# Side-chain replacements in a minibinder against a Rhodococcus anti-sigma factor antagonist

Target, a Rhodococcus anti-sigma factor antagonist (possibly one domain of it): MTTEPSGRQFHAQVTRDGHVTILTVSGELDVSTVRNLADTARPVAESAEAGLVVDLSDVRFLASSAITELVRTHEHLPAAATMALVAVNNQVVLPIQLSGIDRVMSTFASIPAAVDYIRDRAQAARS

Starting minibinder, 64 residues: QFDFSDPEFLKQVIEFLIDLIEELEEFIKGKNKFGKNFSKKFIEAMLENLKEALKFIKEYLHHQ

The two are predicted to dock like this:
């Protein structure tokens, strides 16, 4: 009988809802996976239109190196674009709150809420 | 779920904050590879807030 090795699991998927890009990430986000996150998230952020939602709802662990990468990803956004996070798991929500990045990347409990926020900010910027 | 009266939990928060501060200080001191053009002011503000939070939590833990 074989057992699969326990290892780092990282998966990322990109979808769109109109002019809002949604990057869905799962697994553990730490020093061993942060480069994989960067390789996906930075180009996605550069290509964003109204904004980027990073969905962390399936992330099991968020280390300090992942917080730093979210900051770097934010710096790749076009100037008028907005970045928002989706997080519900306390193992993810607490690091976001402790770091204070939720002051810059508003954090929501659902993708629809995050998308609505980005649309509202995009509309306000055009007024 | 998070218990701020638990000293072991507070120690974990302190360790996370120390690690994050170190990451961000290296981010700022990185030469031309990271964040040079657009992130410095943001990271400096973040560092100020984190150092303040770390100081507060250390003092709170020491008065337990």
């Amino acid at each position: 009988m074989t057992t699969e090795p326990s290892g780092r699991q990282f998966h990322a998927q990109v979808t769109r809802d109109g002019h809002v890009t949604i990057l869905t990430v799962s697994g553990e986000l730490d020093v061993s996976t942060v480069r994989n996150l960067a390789d996906t998230a930075r180009p996605v952020a550069e290509s964003a239109e109204a904004g980027l939602v990073v969905d962390l709802s399936d992330v099991r662990f968020l280390a300090s190196s992942a917080i730093t990468e979210l900051v770097r990803t934010h710096e790749h956004l076009p100037a008028a674009a907005t970045m928002a996070l989706v997080a519900v798991n306390n193992q993810v929500v607490l690091p976001i709150q402790l770091s204070g990045i939720d002051r810059v990347m508003s954090t929501f409990a659902s993708i629809p809420a995050a998308v609505d926020y980005i649309r509202d900010r995009a509309q306000a910027a055009r007024s | 779920q998070f218990d701020f009266s638990d000293p072991e939990f507070l120690k974990q928060v302190i360790e996370f904050l120390i690690d994050l501060i170190e990451e961000l200080e290296e981010f700022i001191k990185g030469k031309n590879k990271f964040g040079k053009n657009f992130s410095k002011k943001f990271i400096e503000a973040m560092l100020e807030n984190l150092k303040e939070a770390l100081k507060f939590i250390k003092e709170y833990l020491h008065h337990q």

The site was a largely helical surface, with hydrophobic target residues such as I67, V71, L94, L98 and V104 among the polar S64, S65, T68, R72, E75 and S99. The binder covered it with two helices, presenting F9, V13, F16, L20, E23 and F27 from the first and F42, I43, M46 and L50 from the second. Throughout, residues numbered above 60 are the target's and the rest are the binder's.

All structures here were modeled, so every effect on binding is a prediction rather than a measurement. Each variant was built on and compared with the baseline, the best design up to that point.

## F16->N/E23->T/M46->Q

In the starting binder, F16 lay against target S64, P95 and L98, E23 against S65, and M46 against S99. Computed binding went down when all three became neutral polar residues. No reliable pose emerged, plausibly because two large hydrophobic side chains had left the interface.

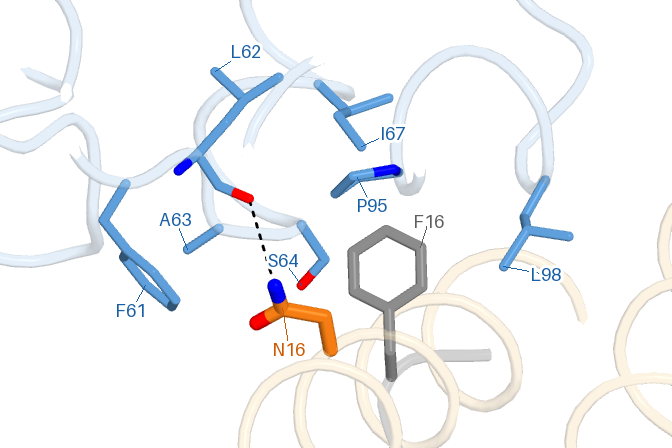
F16->N near target S64, P95 and L98, with the old side chain gray, the new one orange and target residues blue. Each close-up shows one of several predicted models, with close polar atoms joined by dashes; the description keeps to bonds found in a majority of the models.

## F2->K/F9->Y/M46->F

Near the binder's N-terminus, F2 touched target N90 and L94, and F9 also met L94; M46 contacted S99. The combination was predicted to be deleterious, and the binder could not be placed with confidence. More polar groups beside L94, or a rigid ring at position 46, may have fitted poorly.

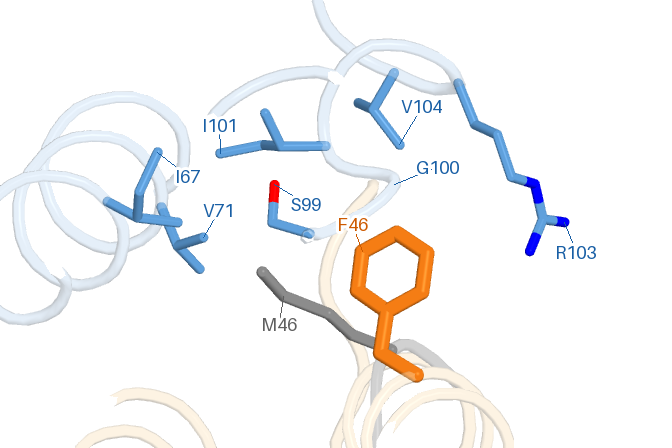
M46->F among target V71, S99, I101 and V104.

## E23->M

This variant replaced only E23, the first-helix glutamate resting on target S65. Computed binding went down, leaving the pose uncertain. Methionine has similar reach but no carboxylate, which suggests that the nearby target hydroxyls favored a good hydrogen-bond acceptor.

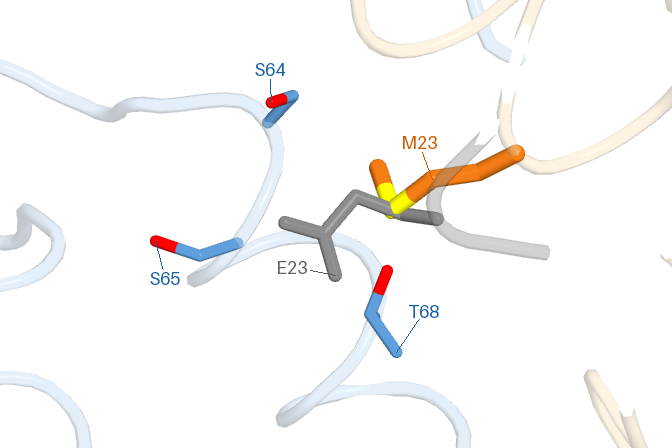
E23->M beside target S64, S65 and T68.

## E23->W/F42->I

E23, next to target S65, became tryptophan, while F42, which covered V71 and V104, became isoleucine. The pair was predicted to be deleterious, so the starting design remained the baseline. There was no dependable pose to inspect, though losing the carboxylate may again have contributed.

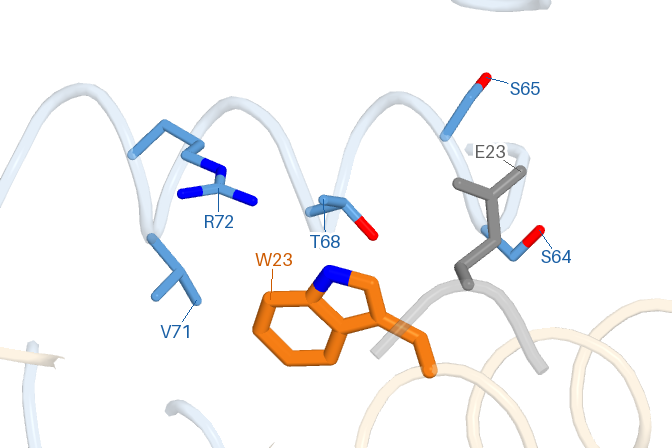
E23->W with target S64, S65, T68 and R72.

## K31->Y

K31, late in the binder's first helix, had no steady contact with the target. With tyrosine there, computed binding went up sharply, and this variant became the baseline.

Y31 only grazed target E75, but binder E23 gained hydrogen bonds to S64 and the backbone of S65. The ring's own contact hardly explains so large an effect; it may have helped settle the helix against the site.

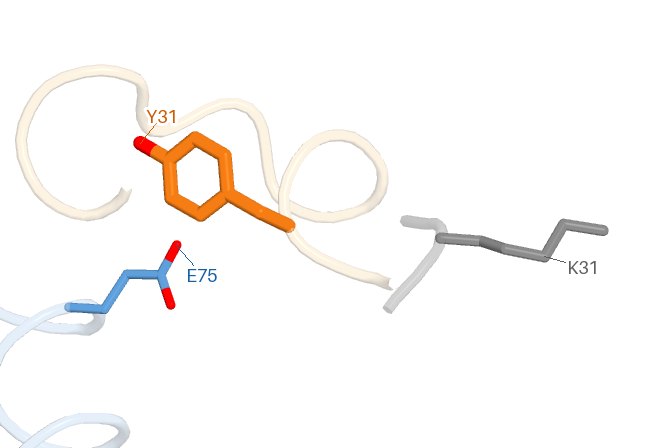
K31->Y near target E75, with the old binder laid onto the new pose.

## F16->Y/D19->V/F42->M

In the new baseline, F16 nestled among target S64, I67, P95 and L98, D19 brushed S64, and F42 met V104. Replacing all three was predicted to be strongly deleterious and gave no trustworthy pose. Burying a tyrosine hydroxyl in the mostly nonpolar surroundings of position 16 is one possible cause.

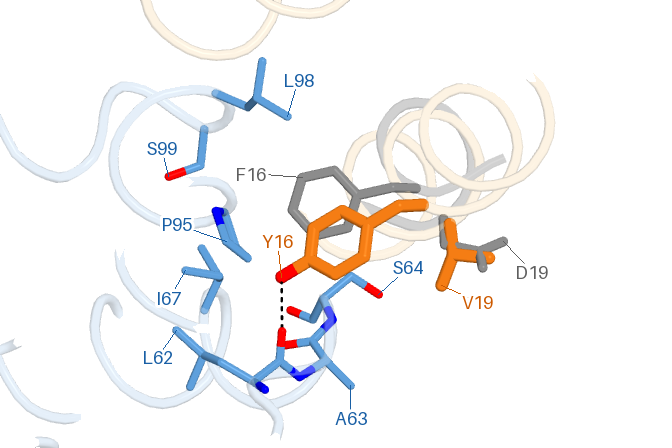
F16->Y and D19->V near target S64, I67, P95 and L98.

## K36->E/F42->L/I43->D

Binder loop residue K36 hydrogen-bonded to the backbone of target E75, while F42 and I43 leaned on V104 and V71, respectively. Computed binding went down steeply, and the pose was unresolved. The added negative charges may have repelled E75, and aspartate is a poor partner for a valine.

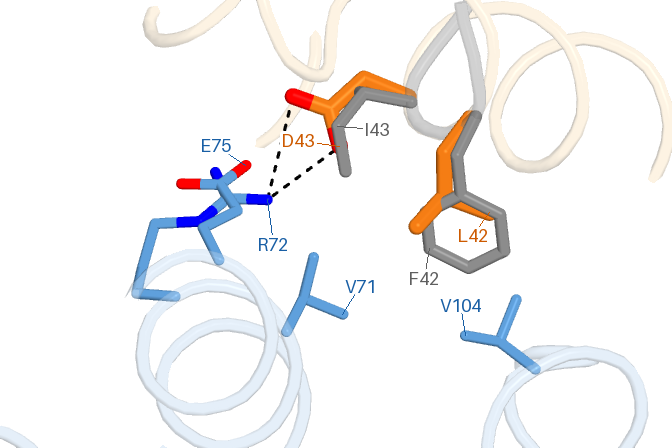
I43->D and F42->L with target V71, E75 and V104.

## S39->N/M46->H

S39 sat in the binder's loop against target E75, and M46 spanned V71 and S99. Their joint replacement was predicted to be highly deleterious. No convincing placement was found, but a polar ring might substitute poorly for flexible methionine beside V71.

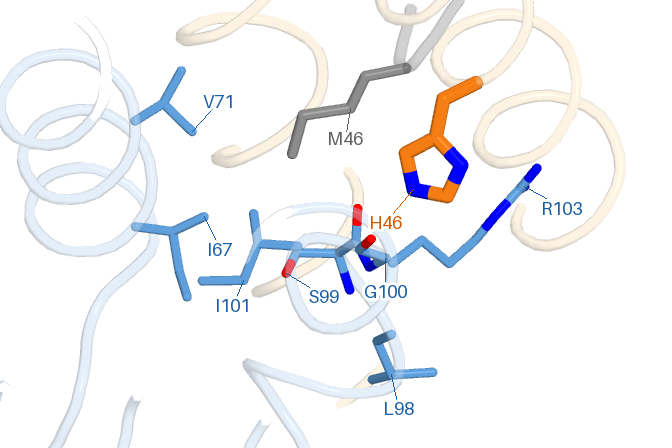
M46->H among target I67, V71, S99 and I101.

## F2->E/F16->M/L20->T

F2 contacted target N90 and L94; F16 contacted S64, I67, P95 and L98; and L20 contacted S64, I67 and S99. In this variant computed binding went far down, with no well-defined pose. Together, the replacements probably removed too much hydrophobic surface.

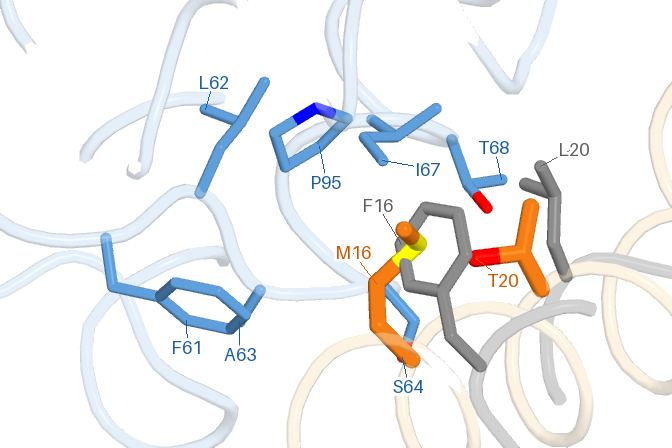
F16->M and L20->T near target S64, I67, T68 and P95.

## D19->Y

D19 made only glancing contact with target S64. Tyrosine in its place was predicted to be deleterious. The ring likewise just skimmed S64, and binder K36 lost its hydrogen bond to the E75 backbone. The extra bulk apparently found nothing useful to cover.

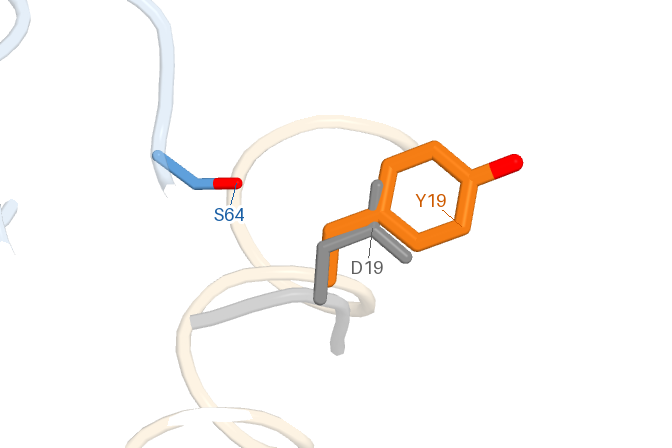
D19->Y beside target S64.

## L24->Y/Y31->R

Both first-helix residues touched the target lightly, L24 at T68 and Y31 at E75. Computed binding went down by a wide margin.

Y24 formed a hydrogen bond to the S99 backbone, but R31 found no steady partner, E23 lost its hold on S65, and F2 left N90. The new bond seemingly could not offset disruption elsewhere and the removal of the helpful Y31.

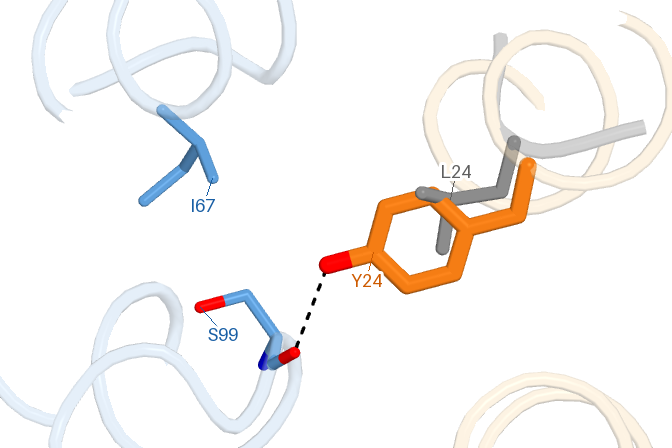
L24->Y near target I67 and S99, with the old binder superimposed on the new pose.

## D19->E/I43->H

D19 lay at the fringe of target S64, and I43 rested on V71. These replacements were predicted to be severely deleterious, leaving the K31->Y design as the baseline. The pose was too uncertain to interpret, although histidine, like aspartate earlier, may have been too polar for V71.

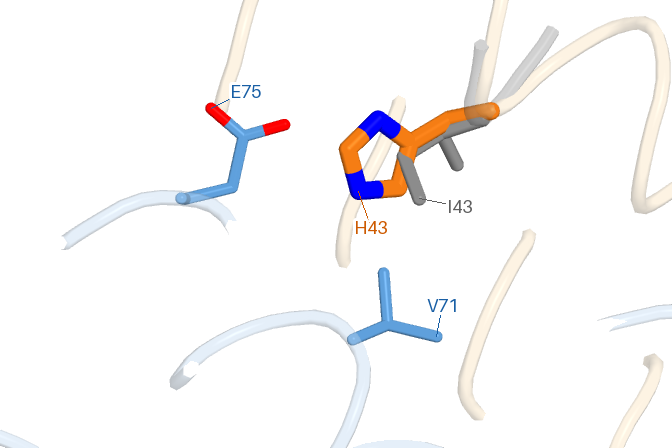
I43->H with target V71 and E75.

## F42->M/N49->H

On the binder's second helix, F42 touched target V104 and N49 had no consistent partner. The pair was predicted to be strongly beneficial, and both replacements joined Y31 in the baseline.

M42 kept the V104 contact. H49 lay against G100 and R103, hydrogen-bonding to R103 and the backbones of L98 and G100. Elsewhere, L24 reached V71, I43 reached E75, and Y31 hydrogen-bonded to E75. Histidine can both donate and accept hydrogen bonds, which likely suited this exposed backbone, but its contribution was not separated from that of M42.

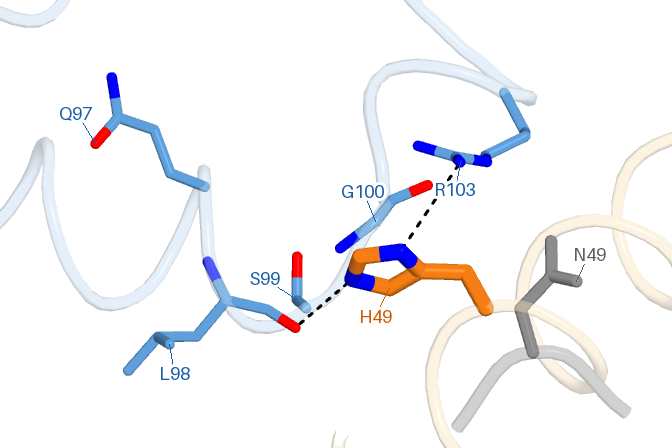
N49->H near target L98, G100 and R103.

## Q1->I/E23->D/M46->A

Q1 brushed target Q91, E23 hydrogen-bonded to S64 and T68, and M46 now fitted among V71, S99, G100, I101 and V104. Computed binding went down heavily when they were replaced.

Neither I1 nor A46 held a steady contact, and D23 kept the hydrogen bond to S64 but not to T68. Shortening positions 23 and 46 probably cost polar reach and left a hydrophobic gap.

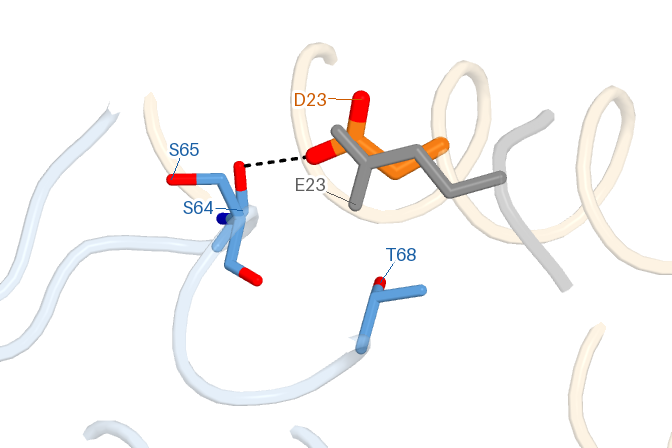
E23->D beside target S64, S65 and T68.

## H49->W/L50->K

H49 hydrogen-bonded to target L98, G100 and R103, and its neighbor L50 contacted S99. The predicted effect of replacing both was deleterious.

The binder shifted, with W49 lying across V71, S99, G100, I101 and V104, and K50 making no lasting contact. The histidine's hydrogen bonds disappeared, as did the one from E23 to S64. Broad aromatic contact apparently did not make up for these losses.

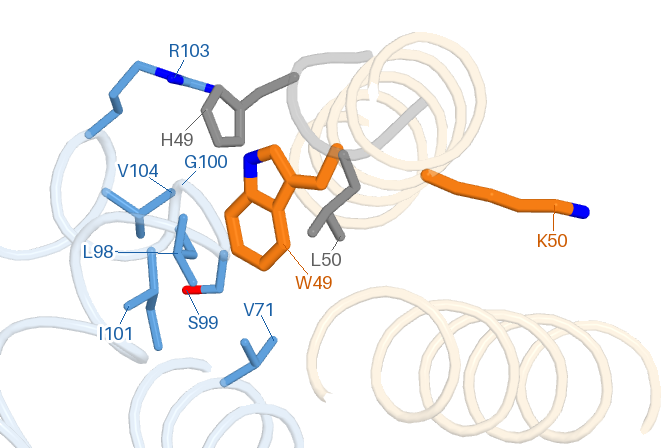
H49->W and L50->K among target V71, S99, G100, R103 and V104.

## L20->M/G30->E/F34->Q

L20 sat against target S64, I67 and S99, whereas G30 and F34 had no steady target contacts. Computed binding went up, and all three replacements were carried into the baseline.

M20 retained leucine's partners, E30 formed a salt bridge with R72, and Q34 stayed out of contact. F16 regained L98 and the S39 backbone hydrogen-bonded to E75, while Y31 lost E75 and F27 lost V71. The charge pair is a plausible explanation, as is better helix formation without glycine, but no replacement was tested alone.

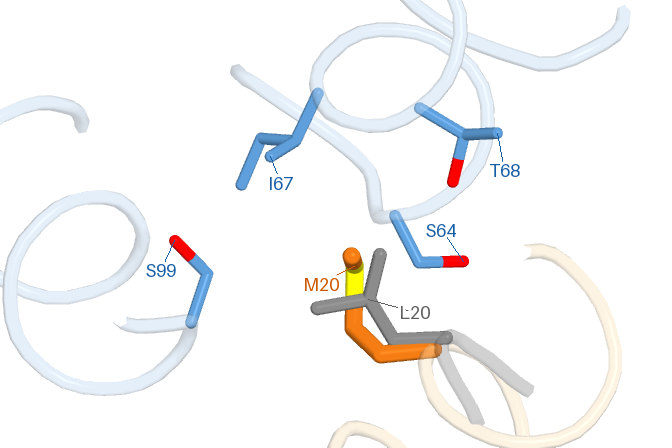
L20->M with target S64, I67, T68 and S99.

## S39->H/L50->Y

S39 hydrogen-bonded to target E75 through both backbone and side chain, and L50 touched S99. This variant was predicted to be strongly deleterious.

H39 still bonded to E75, and Y50 bonded to the S99 backbone. However, E23 lost its hydrogen bond to S64, I43 parted from E75, and A45 parted from R103. The larger rings may have disturbed the fit of both helices.

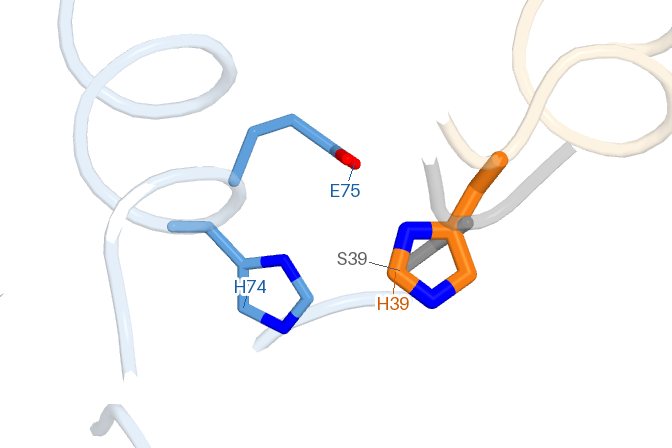
S39->H beside target H74 and E75.

## I43->V

I43 lay against target V71 and E75, and valine shortened it by one carbon. Computed binding went down, so the baseline stood. V43 scarcely reached V71, and although M42 gained H74, A45 lost R103. Hydrophobic character alone seemed insufficient here without isoleucine's reach.

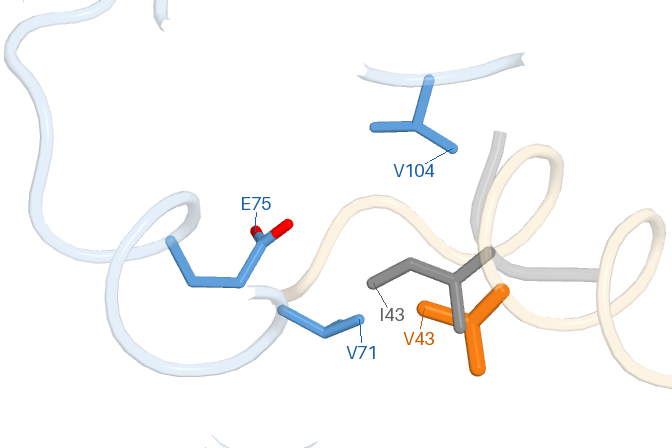
I43->V near target V71, E75 and V104.

## The resulting design and the target's preferences

The best design overall carried L20->M/G30->E/K31->Y/F34->Q/F42->M/N49->H. Its computed binding was far above that of the start, and its interface was modeled with confidence.

Final sequence: QFDFSDPEFLKQVIEFLIDMIEELEEFIKEYNKQGKNFSKKMIEAMLEHLKEALKFIKEYLHHQ

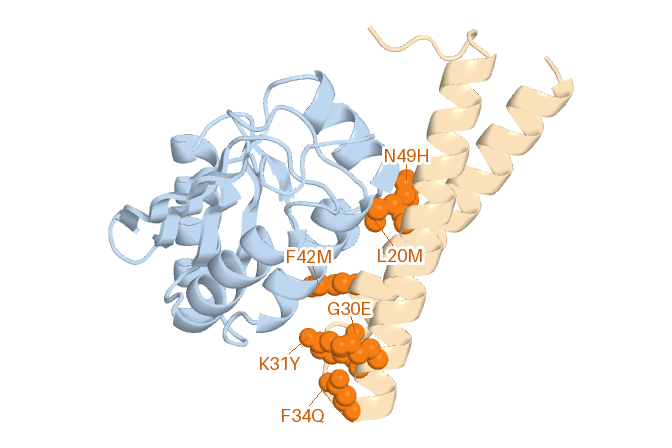
The whole final complex, with the target pale blue, the binder pale orange and side chains that differ from the start as orange spheres.

The predictions favored a broad hydrophobic face on the binder. F2, F9 and V13 covered target L94 and L98, while F16 and leucine or methionine at 20 met the region around I67. On the second helix, the favored set was M42 against V104, isoleucine at 43 against V71, a long, flexible M46 between V71 and I101, and leucine at 50 against S99.

Around that face, the models favored well-matched polar groups: glutamate at 23 for target S64, S65 and T68, glutamate at 30 for R72, a small serine at 39 for E75, and histidine at 49 for the L98 backbone. Tyrosine at 31 gave a large predicted gain on its own, although its contact with E75 did not persist.

The predictions argued against removing the carboxylate at 23, shortening 43, or placing tyrosine at 19. With less certainty, because the replacements came in groups, they also disfavored polar residues at 16, 20, 43 and 46, alanine at 46, and bulky rings at 24, 49 or 50 that gained contacts while existing hydrogen bonds were lost.